User: A loop glycine, offering nothing but backbone, sits beside the strands of this site on a bacterial multi-ubiquitin domain-containing protein. How does my 73-residue minibinder meet it?

Target: MAKDDNNGHRGGNPGQGGNPGQGGGGGSDHTVTIIVEGTAHEWTKKEITYDEVVTLEVSDYAQHPEITYSVTYKKGQGNKPEGDLAKGESVKVKDGMIFNVSETGQS

Starting binder: NLLSIADIYRIFFRMVAKRGGSPTPEELQIFEDFLSSMARMNGNRPFDMTEEDAEEIFMQLFRKQRRLLRAAQ

Here is the predicted structure of the unmutated complex.
């Protein structure tokens, strides 16, 4: 009762990019979701730096080193889940952590 | 903490109601953006966040949308 041949032509193709496996994940293979200015991002490292947070919100941040940002976070790890993240610092990430990024020196 | 889609609706409309009036098209767009962003990262699973987390994210989105709308004028 076979009607269609399932053999043969593999139509699909492009979509080759991508690494299905990420066996190189090293230490922590756990991916968390962090929120930066309302946008969700996947983060696989245990910490995130000030520069990394700003880059997630400001994609050309590295091209404008003269601009200074204020970075704060909520829902972080530990007994003090909120705080400031200063340039040159990093903070441990936690699933659902929420970052605010705003440019200082407005107007 | 897992929030259903119904919980997300309730939180969104509660925040709009605090402002008064009905949701605007821009606010409805913010709601859709939130759902799309989270679904892209977590698939269609329930949202692993508290109500306070969802409110903070909506506030961030409301501020960003207003900024972008003003810049487009």
């Amino acid at each position: 009762m076979a009607k269609d041949d399932n053999n043969g032509h593999r139509g699909g193709n492009p979509g080759q990019g991508g690494n299905p496996g990420q066996g190189g994940g090293g230490g922590s293979d756990h991916t968390v979701t962090i929120i930066v200015e309302g946008t969700a991002h996947e983060w696989t490292k245990k910490e995130i730096t000030y520069d990394e947070v700003v880059t997630l919100e400001v994609s050309d941040y590295a091209q404008h080193p003269e601009i200074t940002y204020s970075v704060t976070y909520k829902k972080g790890q530990g007994n003090k889940p909120e705080g400031d993240l200063a340039k040159g610092e990093s903070v441990k990430v936690k699933d659902g952590m929420i970052f605010n990024v705003s440019e200082t020196g407005q107007s | 903490n897992l929030l259903s889609i119904a919980d997300i609706y309730r939180i969104f409309f509660r925040m709009v109601a605090k402002r008064g009036g009905s949701p605007t098209p821009e606010e409805l767009q913010i709601f859709e953006d939130f759902l799309s962003s989270m679904a892209r990262m977590n698939g269609n699973r329930p949202f692993d966040m508290t109500e306070e987390d969802a409110e903070e994210i909506f506030m961030q989105l409301f501020r960003k949308q207003r900024r972008l709308l003003r810049a487009a004028q």

Expert: The structures and outcomes here are all computed, with no binding measured. The binder's third helix covers that glycine, target Gly38, and reaches target Ile35, Lys74, Lys75 and Asn100. Its second helix lies against the target strand from Ala40 to Glu42.

User: What does Ile57→Ala do in the first round?

Expert: Binder Ile57, in helix 3, rests against target Ile35 and Gly38. The mutation is computed to be strongly unfavorable. No reliable complex emerges, probably because alanine is too short to cover this nonpolar patch. The starting sequence remains the working design.

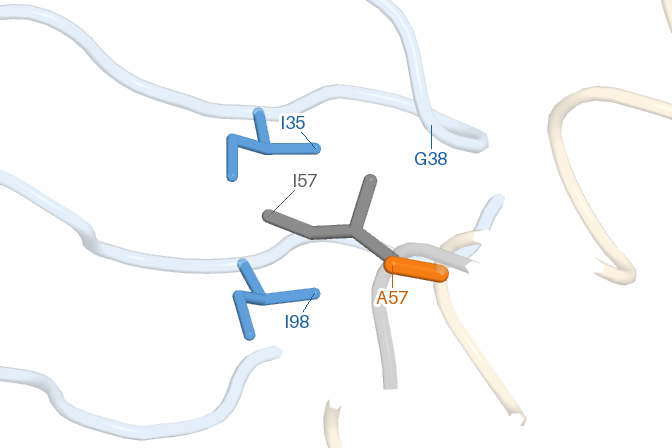
Ile57→Ala is shown near target Ile35, Gly38 and Ile98, with the old side chain gray, the new one orange and target residues blue. These views use one predicted model apiece and draw its polar contacts as dashes; some don't hold up in repeat predictions, and the text doesn't count them.

User: What about Ser37→Val?

Expert: Binder Ser37, in helix 2, hydrogen-bonds to the backbone of target Ala40. The predicted effect is positive, and Val37 enters the working design. Valine only grazes target Ile35, Gly38 and Ala40, while salt bridges to target Lys74 and Glu57 disappear, so the contacts do not readily explain the gain.

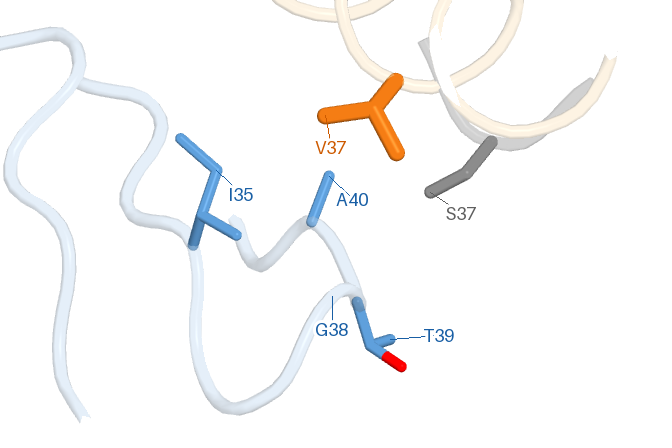
Ser37→Val appears beside target Ile35, Gly38, Thr39 and Ala40.

User: And Ile8→Met?

Expert: Binder Ile8, in helix 1, has no lasting contact with the target. The mutation is predicted to be helpful and is kept. Methionine makes no steady contact either, but the binder shifts, bringing its Phe34 against target Ile35 and Gly38 and its Met38 against target Ile35. The benefit may come indirectly, from how the helices settle together.

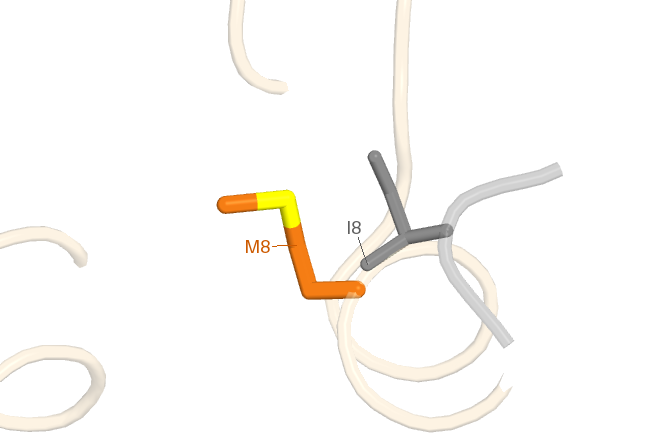
Ile8→Met is shown with no target residue near enough to draw.

User: How does Met41→Arg fare?

Expert: Binder Met41, in helix 2, spreads across target Thr33, Ala40, His41 and Glu42. Arginine is expected to reduce affinity, so methionine stays. Although arginine forms a salt bridge with target Glu42, both this position and binder Met38 lose their packing against target Ala40. The new charge pair seems a poor trade for nonpolar coverage.

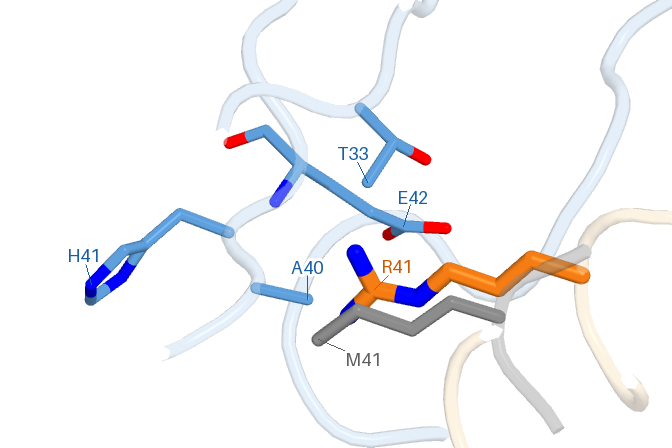
Met41→Arg is drawn with target Thr33, Ala40, His41 and Glu42.

User: What happens with Glu56→Gln?

Expert: Binder Glu56, in helix 3, lies against target Lys74 and hydrogen-bonds to target Asn100. This mutation is computed to be unfavorable and is dropped. Glutamine still touches the lysine but loses the hydrogen bond. A carboxylate is plausibly the better acceptor here, especially beside a positive charge.

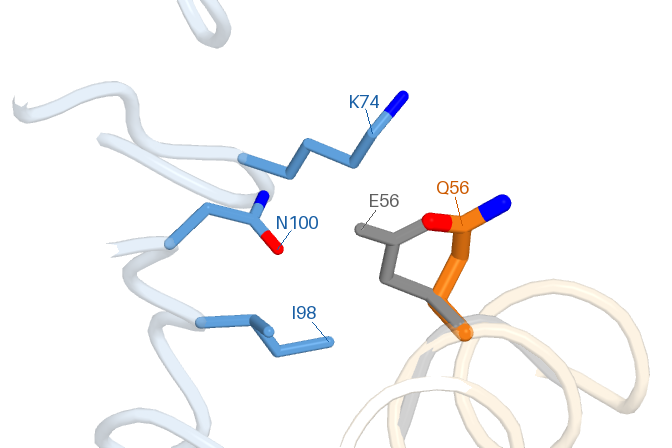
Glu56→Gln is seen alongside target Lys74, Ile98 and Asn100.

User: What does the round with Asp53→Trp show?

Expert: Binder Asp53, in helix 3, touches target Ile98. Tryptophan is predicted to be very harmful, and aspartate is retained. The variant cannot be placed on the target with confidence. A bulky ring may not fit here, and it also removes a negative charge near target Lys75.

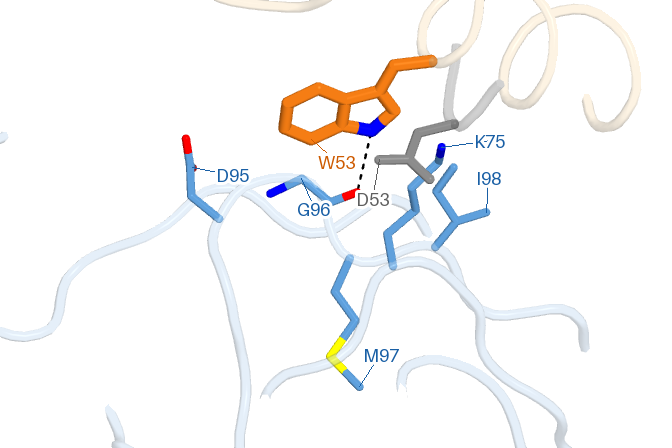
Asp53→Trp is shown among target Lys75, Asp95, Gly96, Met97 and Ile98.

User: And Phe34→Tyr?

Expert: Binder Phe34, in helix 2, sits on target Ile35 and Gly38. The predicted effect is strongly negative, so the working design is unchanged. No dependable binding arrangement appears. Tyrosine adds only a hydroxyl, which suggests that this spot lacks either the room or a hydrogen-bond partner for it.

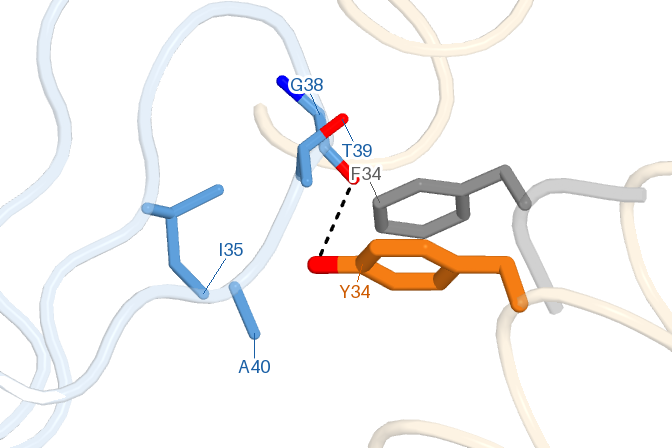
Phe34→Tyr appears with target Ile35, Gly38, Thr39 and Ala40.

User: How about Leu61→Tyr?

Expert: Binder Leu61, in helix 3, covers target Gly38. Tyrosine is expected to reduce affinity sharply and is not adopted. The binder's placement becomes uncertain. Glycine lets a helix come very close, and a large aromatic ring probably obstructs that approach.

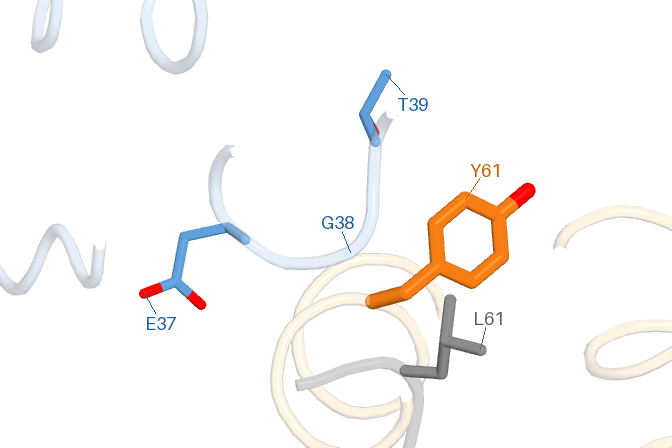
Leu61→Tyr is laid onto the earlier design's pose, near target Glu37, Gly38 and Thr39.

User: What do Phe34→Met/Asp53→Val do together?

Expert: Binder Phe34 contacts target Ile35 and Gly38, while binder Asp53 contacts target Ile98. The pair is computed to be highly unfavorable, and neither mutation is kept. There is no trustworthy complex to inspect. Losing the ring, the charge or both could be responsible, and this round cannot separate them.

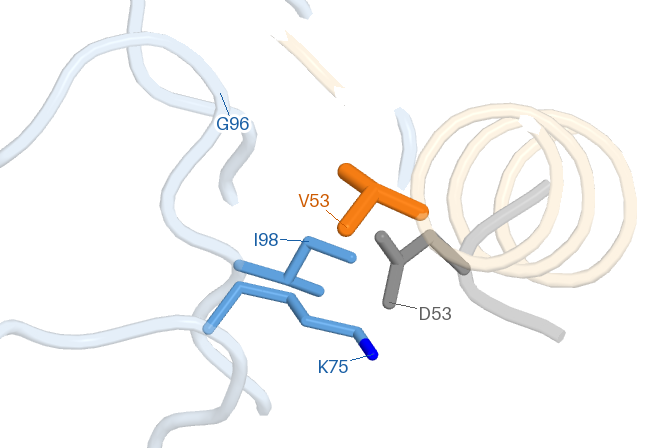
Asp53→Val is drawn beside target Lys75, Gly96 and Ile98.

User: And Val37→Ser/Leu61→Ile?

Expert: Binder Val37 brushes target Ala40, and binder Leu61 lies over target Gly38. Together the mutations are expected to enhance affinity, and both join the working design. The restored serine and the isoleucine touch those same partners only lightly. Binder Phe34 trades target Gly38 for Ala40, binder Met38 reaches target Thr33, and binder Lys64 hydrogen-bonds to the backbone of target Glu37. Better seating of these neighbors may explain the gain, though neither mutation can be credited alone.

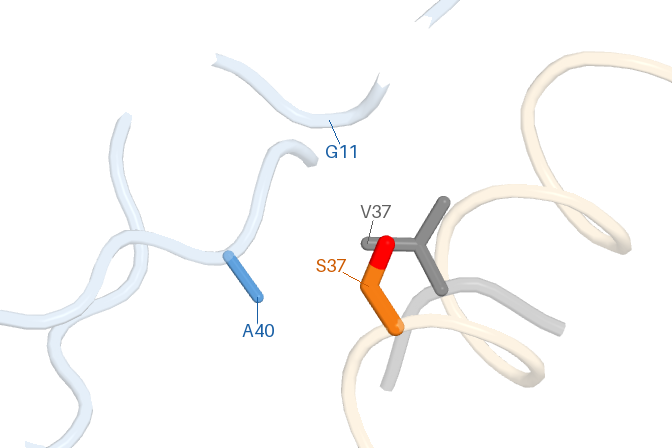
Val37→Ser is shown with target Gly11 and Ala40.

User: What comes of Met41→Lys?

Expert: Binder Met41 still spans target Thr33, Ala40, His41 and Glu42. Lysine is predicted to be harmful and is set aside. It exchanges that packing for a hydrogen bond to the backbone of target Thr31, and binder Met38 loses target Ala40. As with arginine, a charged tip seems to serve this surface less well than methionine's flexible, nonpolar chain.

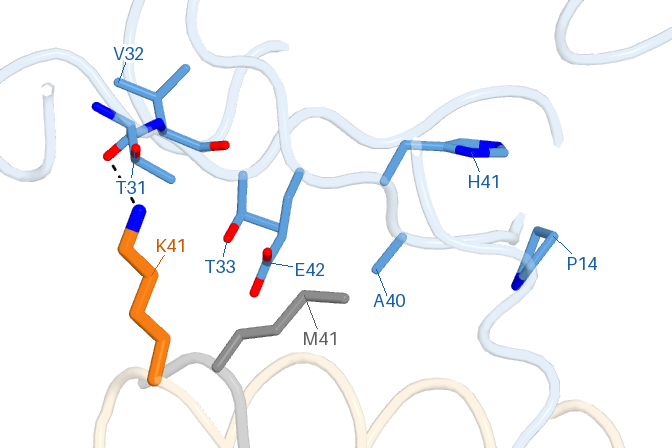
Met41→Lys appears among target residues including Thr31, Thr33, Ala40, His41 and Glu42.

User: What about Arg67→Leu?

Expert: Binder Arg67, in helix 3, forms salt bridges with target Glu37 and Glu57. The predicted effect is negative, so arginine stays. Leucine finds no stable contact, presumably because it has neither the reach nor the charge to engage these acidic residues.

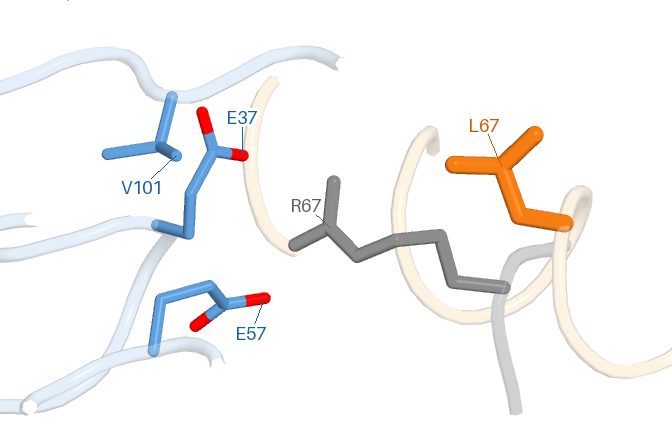
Arg67→Leu is seen with target Glu37, Glu57 and Val101.

User: What does Phe34→Met do on its own?

Expert: Binder Phe34 now rests on target Ile35 and Ala40. The mutation is computed to be strongly unfavorable, and phenylalanine remains. Methionine reaches the same partners, but binder Met38 loses target Thr33 and Ala40, and binder Lys64 loses its backbone hydrogen bond to target Glu37. The rigid ring may brace the surrounding interface in a way a flexible chain cannot.

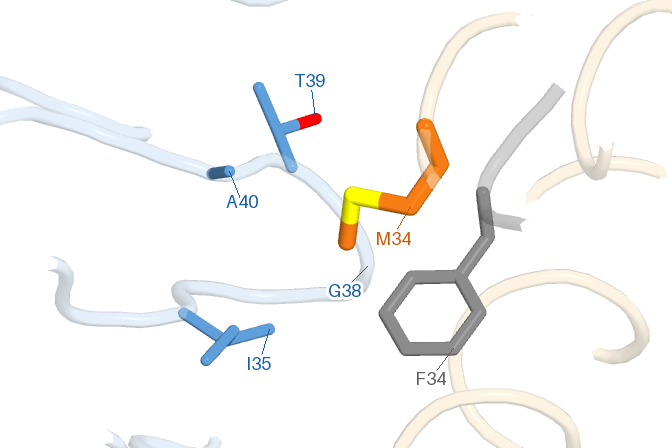
Phe34→Met is drawn near target Ile35, Gly38, Thr39 and Ala40.

User: How does Ile30→Ala turn out?

Expert: Binder Ile30, in helix 2, makes no persistent target contact. Alanine is predicted to be helpful and is carried forward. It makes none either. Binder Ile61 settles onto target Gly38, while binder Lys64 and Arg67 give up polar contacts with the target loop around it. An indirect adjustment is possible, but the contacts leave the gain unexplained.

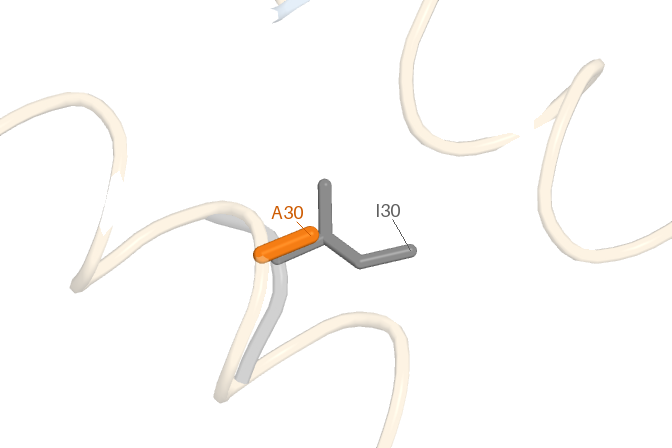
Ile30→Ala is shown without target residues, as none lies close enough.

User: And Met41→Ala/Lys64→Leu?

Expert: Binder Met41 covers target Thr33 and Ala40 through Glu42, and binder Lys64, in helix 3, forms a salt bridge with target Glu57. The pair is expected to reduce affinity greatly and is discarded. No convincing docked arrangement remains. Removing broad packing and a charge pair at once is the likely cause, with the share of each unknown.

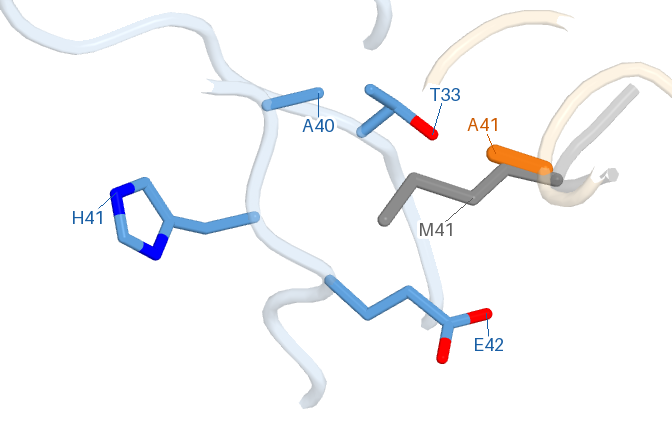
Met41→Ala is laid onto the earlier design's pose, beside target Thr33, Ala40, His41 and Glu42.

User: What follows from Glu56→Asp/Ile61→Thr?

Expert: Binder Glu56 forms a salt bridge with target Lys74 and a hydrogen bond with target Asn100, while binder Ile61 sits against target Gly38. The combination is predicted to be harmless but no real improvement, so the working design stands. Aspartate keeps the salt bridge without the hydrogen bond, and threonine just skims the glycine. Preserving the charge and a compact shape may be enough, although opposing effects could also cancel.

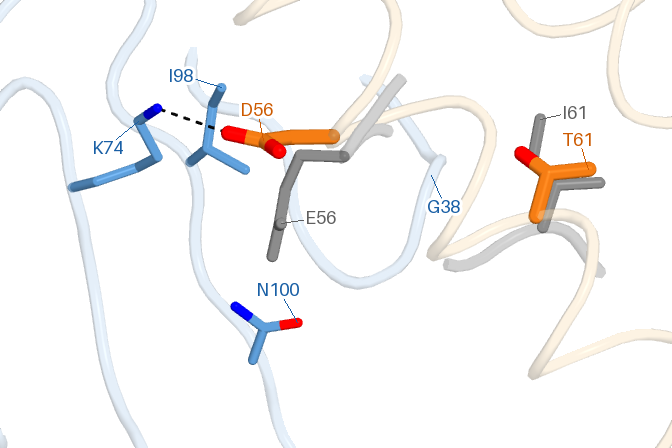
Glu56→Asp/Ile61→Thr is shown with target Gly38, Lys74, Ile98 and Asn100.

User: What about Asp53→Glu?

Expert: Binder Asp53 lies against target Lys75 and Ile98, forming a salt bridge with the lysine. The predicted effect is about neutral, and aspartate stays. Glutamate makes the same contacts, suggesting that a little extra length is tolerated when the charge is preserved.

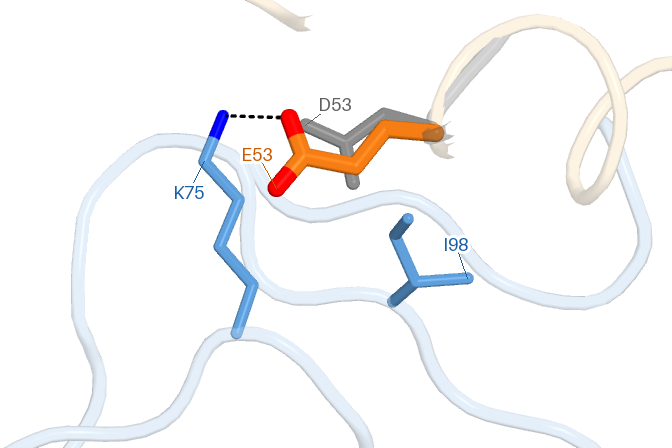
Asp53→Glu appears near target Lys75 and Ile98, with the old binder laid onto the new pose.

User: Which design ranks highest overall?

Expert: The working design carrying Ile8→Met/Ile30→Ala/Leu61→Ile does, with binder position 37 back at serine. It is computed to be far more favorable than the start, and its interface is predicted with confidence.

Final binder: NLLSIADMYRIFFRMVAKRGGSPTPEELQAFEDFLSSMARMNGNRPFDMTEEDAEEIFMQIFRKQRRLLRAAQ

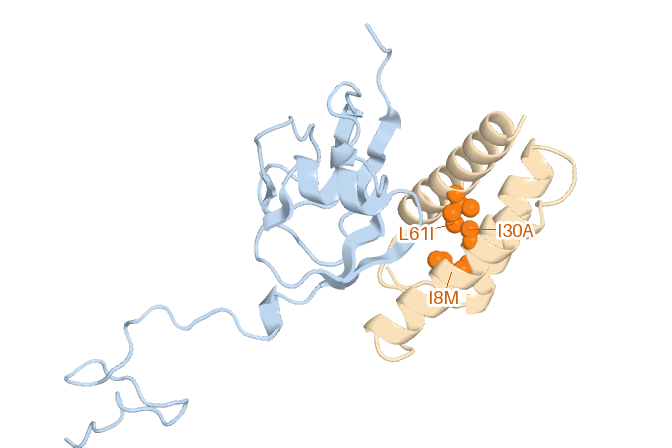
The whole final complex shows the target in pale blue and the binder in pale orange, with side chains that differ from the start as orange spheres.

User: So what does this target want from a binder?

Expert: The predictions favor closely fitted nonpolar side chains over the target's strands. Binder Phe34 and Met38 cover target Ile35 and Ala40, binder Ile57 spans target Ile35 and Ile98, and binder Met41 stretches from target Thr33 to Glu42. Over target Gly38, they favor a modest side chain such as isoleucine at binder position 61.

Around that center, they favor complementary charges: acidic residues at binder positions 53 and 56 facing target Lys75 and Lys74, and long basic residues at 64 and 67 facing target Glu57. Binder Gln60 hydrogen-bonds to the target backbone and, like binder Arg63, to target Asn100, though neither is varied here. Binder positions 8 and 30 show that residues outside the interface can matter too.

The predictions disfavor tyrosine at binder position 34 or 61, methionine at 34, tryptophan at 53, alanine at 57, a positive charge at 41, and loss of the charge at 56 or 67.